Interviewer: How does a nanobody grip a surface where hydrophobic side chains lie among charged ones, beside a strand whose backbone offers hydrogen bonds? That is the problem posed by this bacterial RelE/ParE family toxin, from a type II toxin-antitoxin system.

The target is: MTYSLRIKASAARELARVDKSQKMRLVLAVDRLTENPHRGQQLKGELTGLRRIRVGDYRVIYEIDAGRLVVLVIRVGHRREIYRR

The starting nanobody is: EVQLVESGGGVVQPGRSLRLSCAASGFTVSSYTMHWVRQAPGKGLEWIGYISTGGSTNYNPSLKSLVTISRDDSTNTLYLQMNSLRAEDTAIYYCAKGYGKSLLTEDPGLLDYWGKGTLVTVSS

Folding the sequences together gives this model.
Amino acid sequence: MTYSLRIKASAARELARVDKSQKMRLVLAVDRLTENPHRGQQLKGELTGLRRIRVGDYRVIYEIDAGRLVVLVIRVGHRREIYRR
Amino acid sequence: EVQLVESGGGVVQPGRSLRLSCAASGFTVSSYTMHWVRQAPGKGLEWIGYISTGGSTNYNPSLKSLVTISRDDSTNTLYLQMNSLRAEDTAIYYCAKGYGKSLLTEDPGLLDYWGKGTLVTVSS
Repeated sequence: MTYSLRIKASAARELARVDKSQKMRLVLAVDRLTENPHRGQQLKGELTGLRRIRVGDYRVIYEIDAGRLVVLVIRVGHRREIYRR
Repeated sequence: EVQLVESGGGVVQPGRSLRLSCAASGFTVSSYTMHWVRQAPGKGLEWIGYISTGGSTNYNPSLKSLVTISRDDSTNTLYLQMNSLRAEDTAIYYCAKGYGKSLLTEDPGLLDYWGKGTLVTVSS
């Protein structure tokens, strides 16, 4: 059972702005979600239904659509900034 | 070292077809999502489409009926077939490699290595 890995346009722009070395680390970590999509921490409150992984000082917020076998990256950002709009 | 070299551009008449090639070295094209992007004179980058590691393709909806992306793993080469060319298809065409293996994106900012491009001019 293999998940496809997609990214929202806004999250792609956030990821594209990250420094190249950190961008590579983030993409590699996100790629691995296709192997184990549930490894991220479930979020609560307004972010209920989403999950988070940590990559150094960065966070990736994503959702799992088990019906379509899709992992969708929703937000990418530095830990100090990711919960701010 | 990673290199991407596009070829097959030139001057073509409207209505004709053209196949562009992208010879890759330093990595295996089937191991990454591979992309074609173009830039018309005076315009921004326009994403054309990708081919995933599994061979699935996805195209810009405005170009979907006119283009086909394929690759030949034995020669480590990516291809772009273009049909029914129009004057507005005049552009520099680039092939590019995605940062990740599995991440599917249309954003050129997530492409880490680019070729120098090949010019296609559609003119009568």

Designer: Here it uses its CDR3 loop. Numbering each chain sequentially, binder Leu104 pairs backbones with target Leu5, while binder Tyr99, Leu103 and Leu110 rest against the target's helices and strand. All structures and binding outcomes here are computed, not measured.

Interviewer: Do the binder substitutions Thr33 to Val and Asn58 to Ser disrupt association?

Designer: No, predicted association improves, and this becomes the incumbent, the design to beat and build on. Neither position, in CDR1 and CDR2 respectively, touches the target consistently before or after, so contacts don't explain the gain.

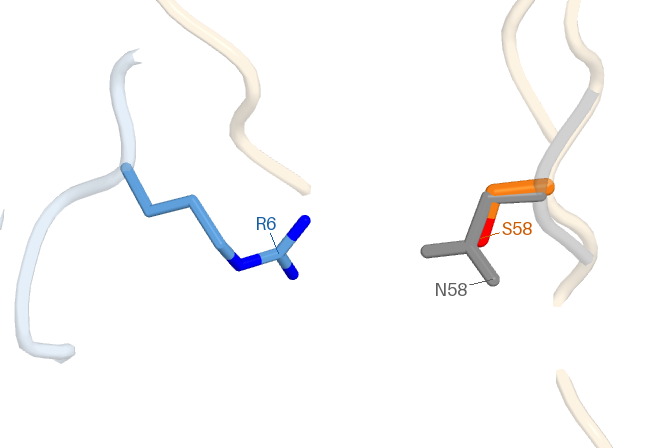
Asn58 to Ser near target Arg6, with the old side chain gray, the new orange and the target blue. Only one of the repeated predictions is pictured each time, with dashes for its possible hydrogen bonds; the text follows the consensus of the predictions, so the two can differ.

Interviewer: Do Tyr99 to Phe and Leu110 to Asp improve recognition?

Designer: No, predicted recognition worsens sharply, with no reliable placement of the binder. Tyr99 normally lies against target Lys20, Lys23, Met24 and Val27, and Leu110 against target Ala12, Leu15 and Ala16. A carboxylate on that nonpolar patch seems costlier than a lost hydroxyl, though the pair leaves this unresolved.

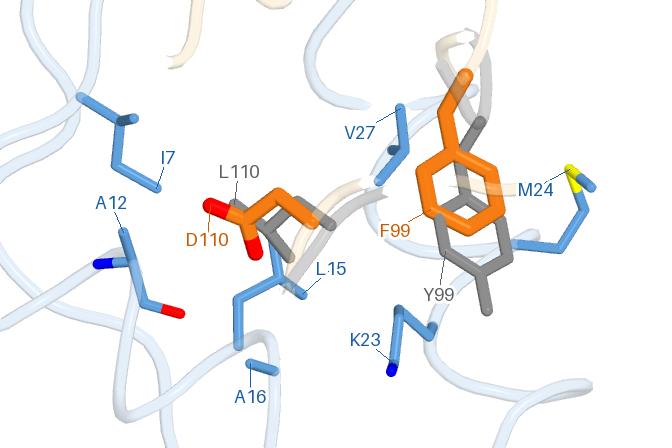
Tyr99 to Phe and Leu110 to Asp, overlaid on the earlier pose, with target Leu15 and Met24.

Interviewer: Should I prioritize Gly100 to Lys with Leu110 to His?

Designer: No, expected binding falls steeply, and no convincing complex emerges. Gly100 only grazes target Val27 and Asp31, so lysine may lack room, while polar histidine may suit leucine's nonpolar patch poorly.

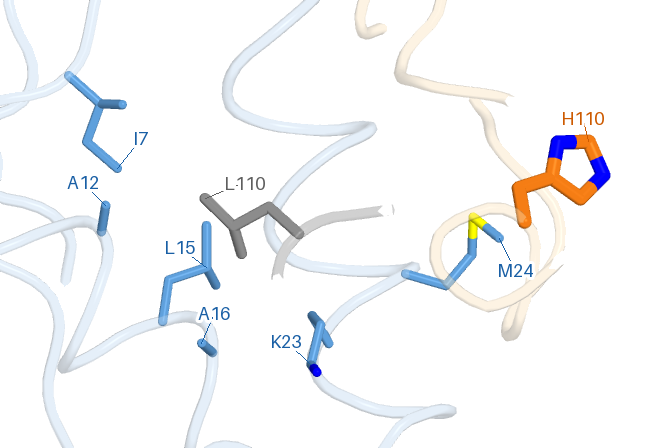
Leu110 to His, overlaid on the earlier pose, with target Ala12, Leu15 and Ala16.

Interviewer: What would you expect Gly98 to Pro to do to binding?

Designer: Probably strengthen it, so proline joins the incumbent. Neither residue steadily contacts the target, but binder Asp112 gains a salt bridge to target Lys23, and binder Tyr99 trades target Lys20, Lys23 and Val27 for Leu28. Proline may act indirectly by restricting the loop's backbone.

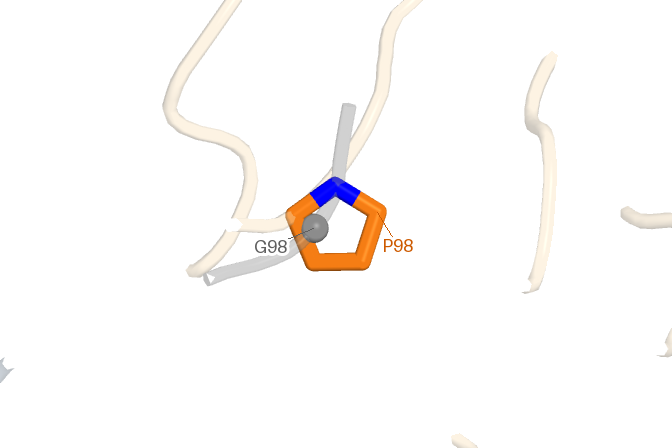
Gly98 to Pro, with no target residue close enough to draw.

Interviewer: Do Tyr99 to Asp and Ser102 to Thr disrupt association?

Designer: Yes, severely, in the prediction. Position 99 keeps target Met24 but loses Leu28. Position 102 adds a hydrogen bond to target Asp31 but leaves Leu5. Both give up nonpolar packing, so either could be responsible.

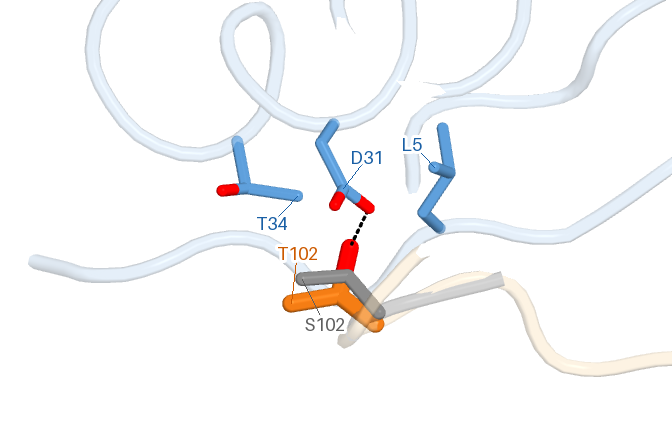
Ser102 to Thr, with target Leu5, Asp31 and Thr34.

Interviewer: Do Leu103 to Val and Asp107 to Asn improve recognition?

Designer: No, modelled recognition is far worse. Leu103 spans target Leu5, Arg6 and Ile7, whereas the shorter valine reaches only Leu5. Asn107 merely brushes target Ala12, where aspartate sat snugly. New contacts elsewhere, with target Val27 and Lys23, apparently cannot compensate.

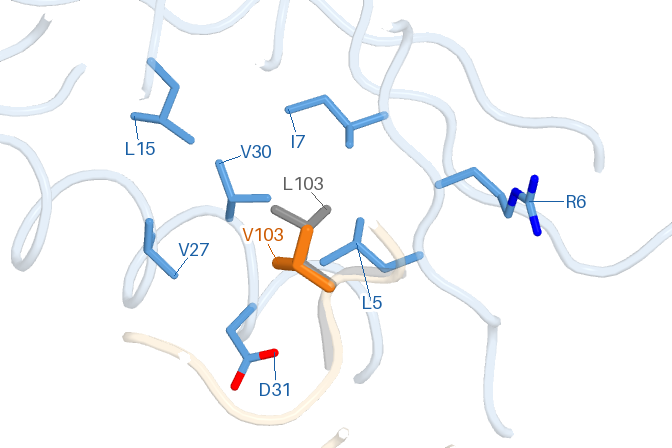
Leu103 to Val, with target Leu5, Arg6 and Ile7.

Interviewer: Is Thr105 to Val worth prioritizing?

Designer: No, predicted binding drops greatly. Threonine skims target Ile7 and Ala12; valine settles against Ile7, but binder Asp107 loses target Ala12. Since the side chains are similar in size, the hydroxyl may help maintain the loop's shape.

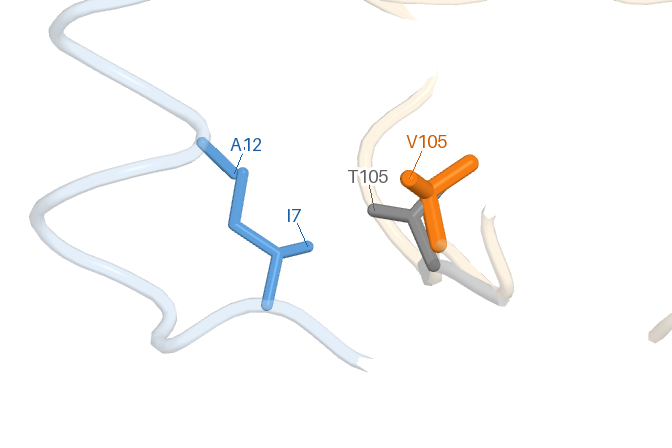
Thr105 to Val, with target Ile7 and Ala12.

Interviewer: What should Leu103 to Ile with Asp112 to Tyr do to binding?

Designer: I expect it to weaken considerably. Isoleucine exchanges target Arg6 for Val30. Tyrosine packs against and hydrogen-bonds to target Lys20, but the salt bridge to Lys23 disappears. This trial cannot separate those effects.

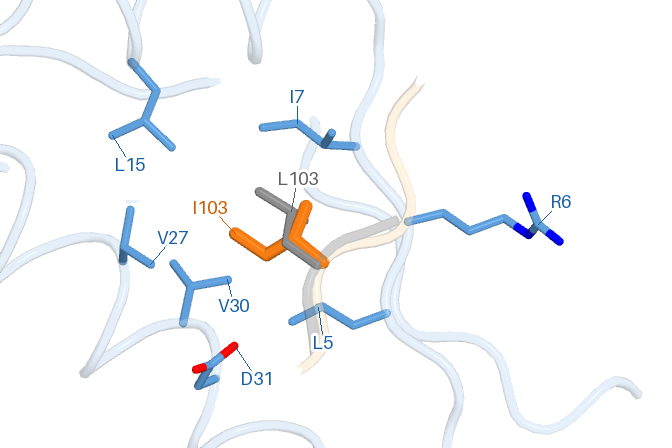
Leu103 to Ile, with target Leu5, Arg6, Ile7 and Val30.

Interviewer: Do Lys101 to Asn and Ser102 to Met disrupt association?

Designer: Yes, predicted association suffers badly. Both backbones still bond to target Asp31, and binder Gly109 gains a bond to target Lys23, but position 102 now leans on Asp31 instead of target Leu5. Losing that packing, or a positive charge near the aspartate, could be the cost.

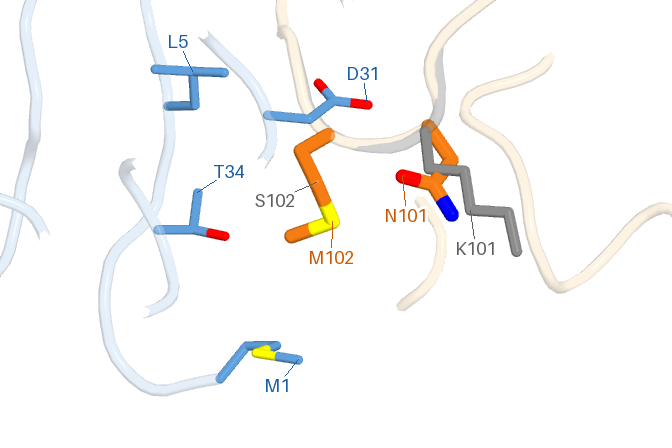
Ser102 to Met and Lys101 to Asn, with target Leu5, Asp31 and Thr34.

Interviewer: Does Gly100 to Lys with Lys101 to Asn improve recognition?

Designer: No, computed recognition is much poorer, with no dependable binding arrangement. A long side chain replacing glycine might crowd the helix where the binder's Lys101 backbone meets target Asp31, but neither substitution appears alone.

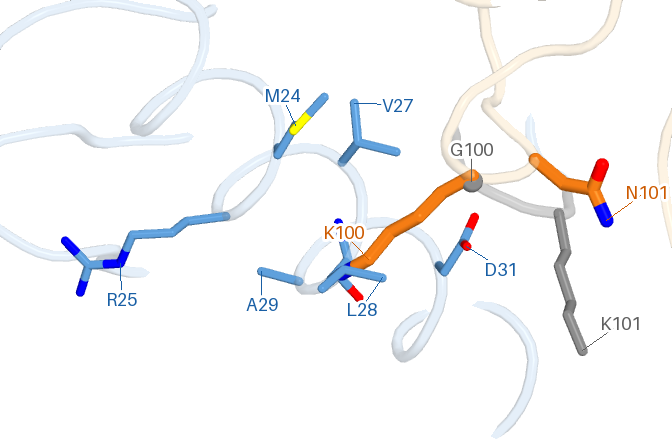
Gly100 to Lys and Lys101 to Asn, overlaid on the earlier pose, with target Val27, Leu28 and Asp31.

Interviewer: Should I prioritize Leu103 to Ile by itself?

Designer: No, predicted binding falls. Isoleucine again swaps target Arg6 for Val30, while binder Ser102 gains packing and a hydrogen bond with target Asp31. Hydrophobicity hardly changes, which suggests that branching next to the backbone fits this spot less well.

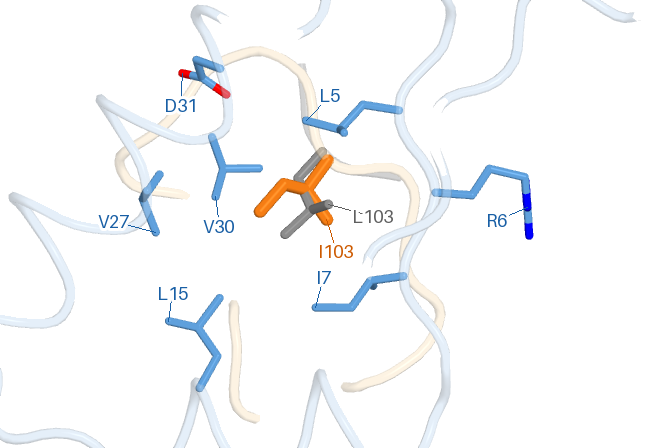
Leu103 to Ile, with target Arg6, Val30 and Asp31.

Interviewer: What do you expect from Ser102 to Leu with Asp112 to Glu?

Designer: Stronger predicted binding, and both enter the incumbent. Leu102 retains target Leu5 and the backbone bond to Asp31, and adds packing against Asp31 and Thr34. Glu112 loses the salt bridge and only grazes target Lys20 and Met24. Binder Tyr99 leaves target Leu28 and regains Lys20, Lys23 and Val27. Leucine's broader coverage is a plausible cause, but is not isolated.

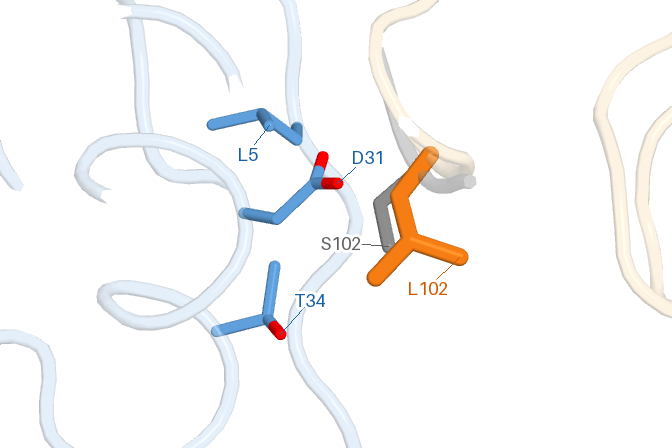
Ser102 to Leu, with target Leu5, Asp31 and Thr34.

Interviewer: Do Pro98 to Gly and Leu102 to Gln disrupt association?

Designer: Yes, modelled association weakens. Glutamine keeps leucine's partners and position 98 still has none, so contacts don't explain it. A looser loop would fit proline's earlier benefit, and glutamine's polarity may also matter.

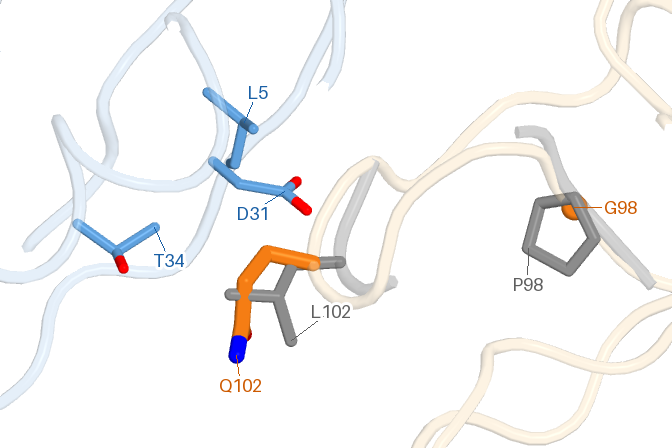
Leu102 to Gln and Pro98 to Gly, with target Leu5, Asp31 and Thr34.

Interviewer: Does Leu103 to Asp improve recognition?

Designer: No, predicted recognition deteriorates sharply, and the binder finds no credible seat. Leucine rests on target Leu5 and Ile7, where a carboxylate would presumably shed water without finding a partner.

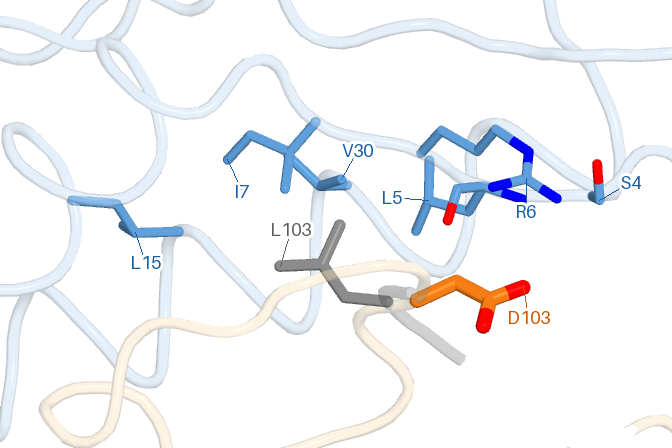
Leu103 to Asp, overlaid on the earlier pose, with target Leu5 and Ile7.

Interviewer: Would you prioritize Leu102 to His with Gly109 to Trp?

Designer: No, expected binding is far weaker. Histidine replaces packing on target Leu5 with a backbone hydrogen bond. Tryptophan gives up glycine's bond to target Lys23 and covers Ala12, Leu15 and Ala16. Meanwhile, binder Leu104 and Asp107 lose their packing on target Leu5 and Ala12 respectively, suggesting that the rings displace the loop.

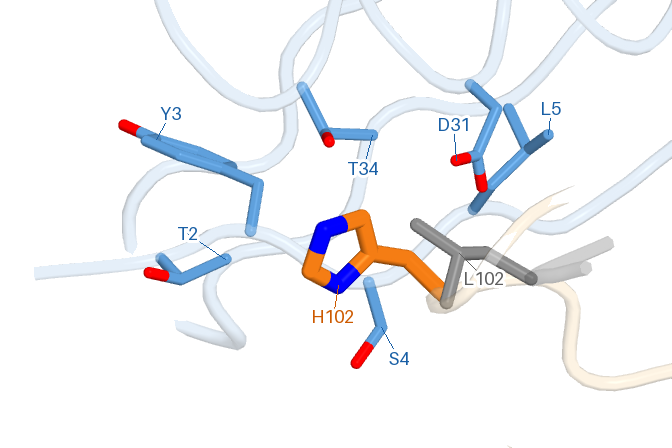
Leu102 to His, with target Leu5, Asp31 and Thr34.

Interviewer: How would Tyr50 to Asp with Leu103 to Ile affect binding?

Designer: The prediction is a large loss. Position 50, in CDR2, loses its faint touch on target Arg6, while isoleucine keeps target Leu5 and Ile7 and adds Val27 and Val30. Isoleucine alone is unfavorable in an earlier design, and removing tyrosine may compound that.

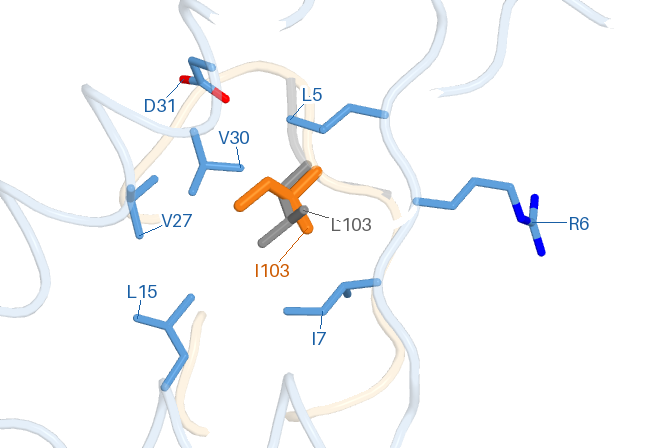
Leu103 to Ile, with target Leu5, Ile7, Val27 and Val30.

Interviewer: Which design comes out best overall?

Designer: The one carrying Thr33 to Val, Asn58 to Ser, Gly98 to Pro, Ser102 to Leu and Asp112 to Glu. It is predicted to bind far better than the start, with a confidently modelled interface.

Its sequence is: EVQLVESGGGVVQPGRSLRLSCAASGFTVSSYVMHWVRQAPGKGLEWIGYISTGGSTSYNPSLKSLVTISRDDSTNTLYLQMNSLRAEDTAIYYCAKPYGKLLLTEDPGLLEYWGKGTLVTVSS

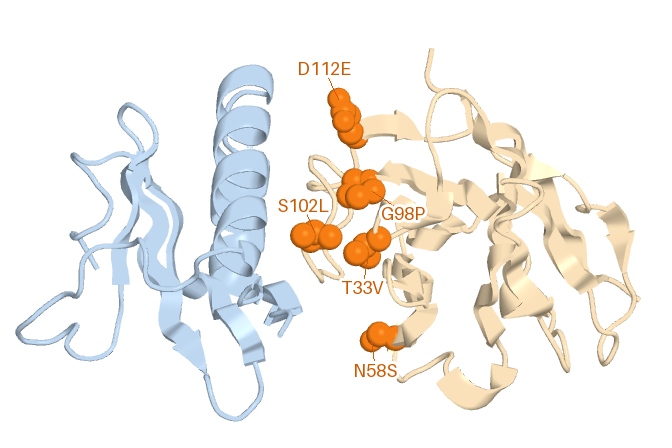
The final complex, with the target pale blue, the binder pale orange and side chains differing from the start as orange spheres.

Interviewer: What does this target want from a binder?

Designer: The predictions favor a CDR3 that combines backbone hydrogen bonds with closely fitted nonpolar side chains. The bonds run from binder 101 and 102 to target Asp31, from 104 to target Leu5, and from 109 to target Lys23. The clearest preferences in the binder are leucine at 103, over isoleucine or aspartate, proline over glycine at 98, and threonine over valine at 105.

Paired substitutions point less firmly to tyrosine at 99 along the helix, leucine at 102 and 110, lysine at 101, and glycine at 100 and 109. The salt bridge from 112 appears dispensable. The predictions discourage charges on the nonpolar patches and bulk at those glycines, and an added contact does not by itself make a better design.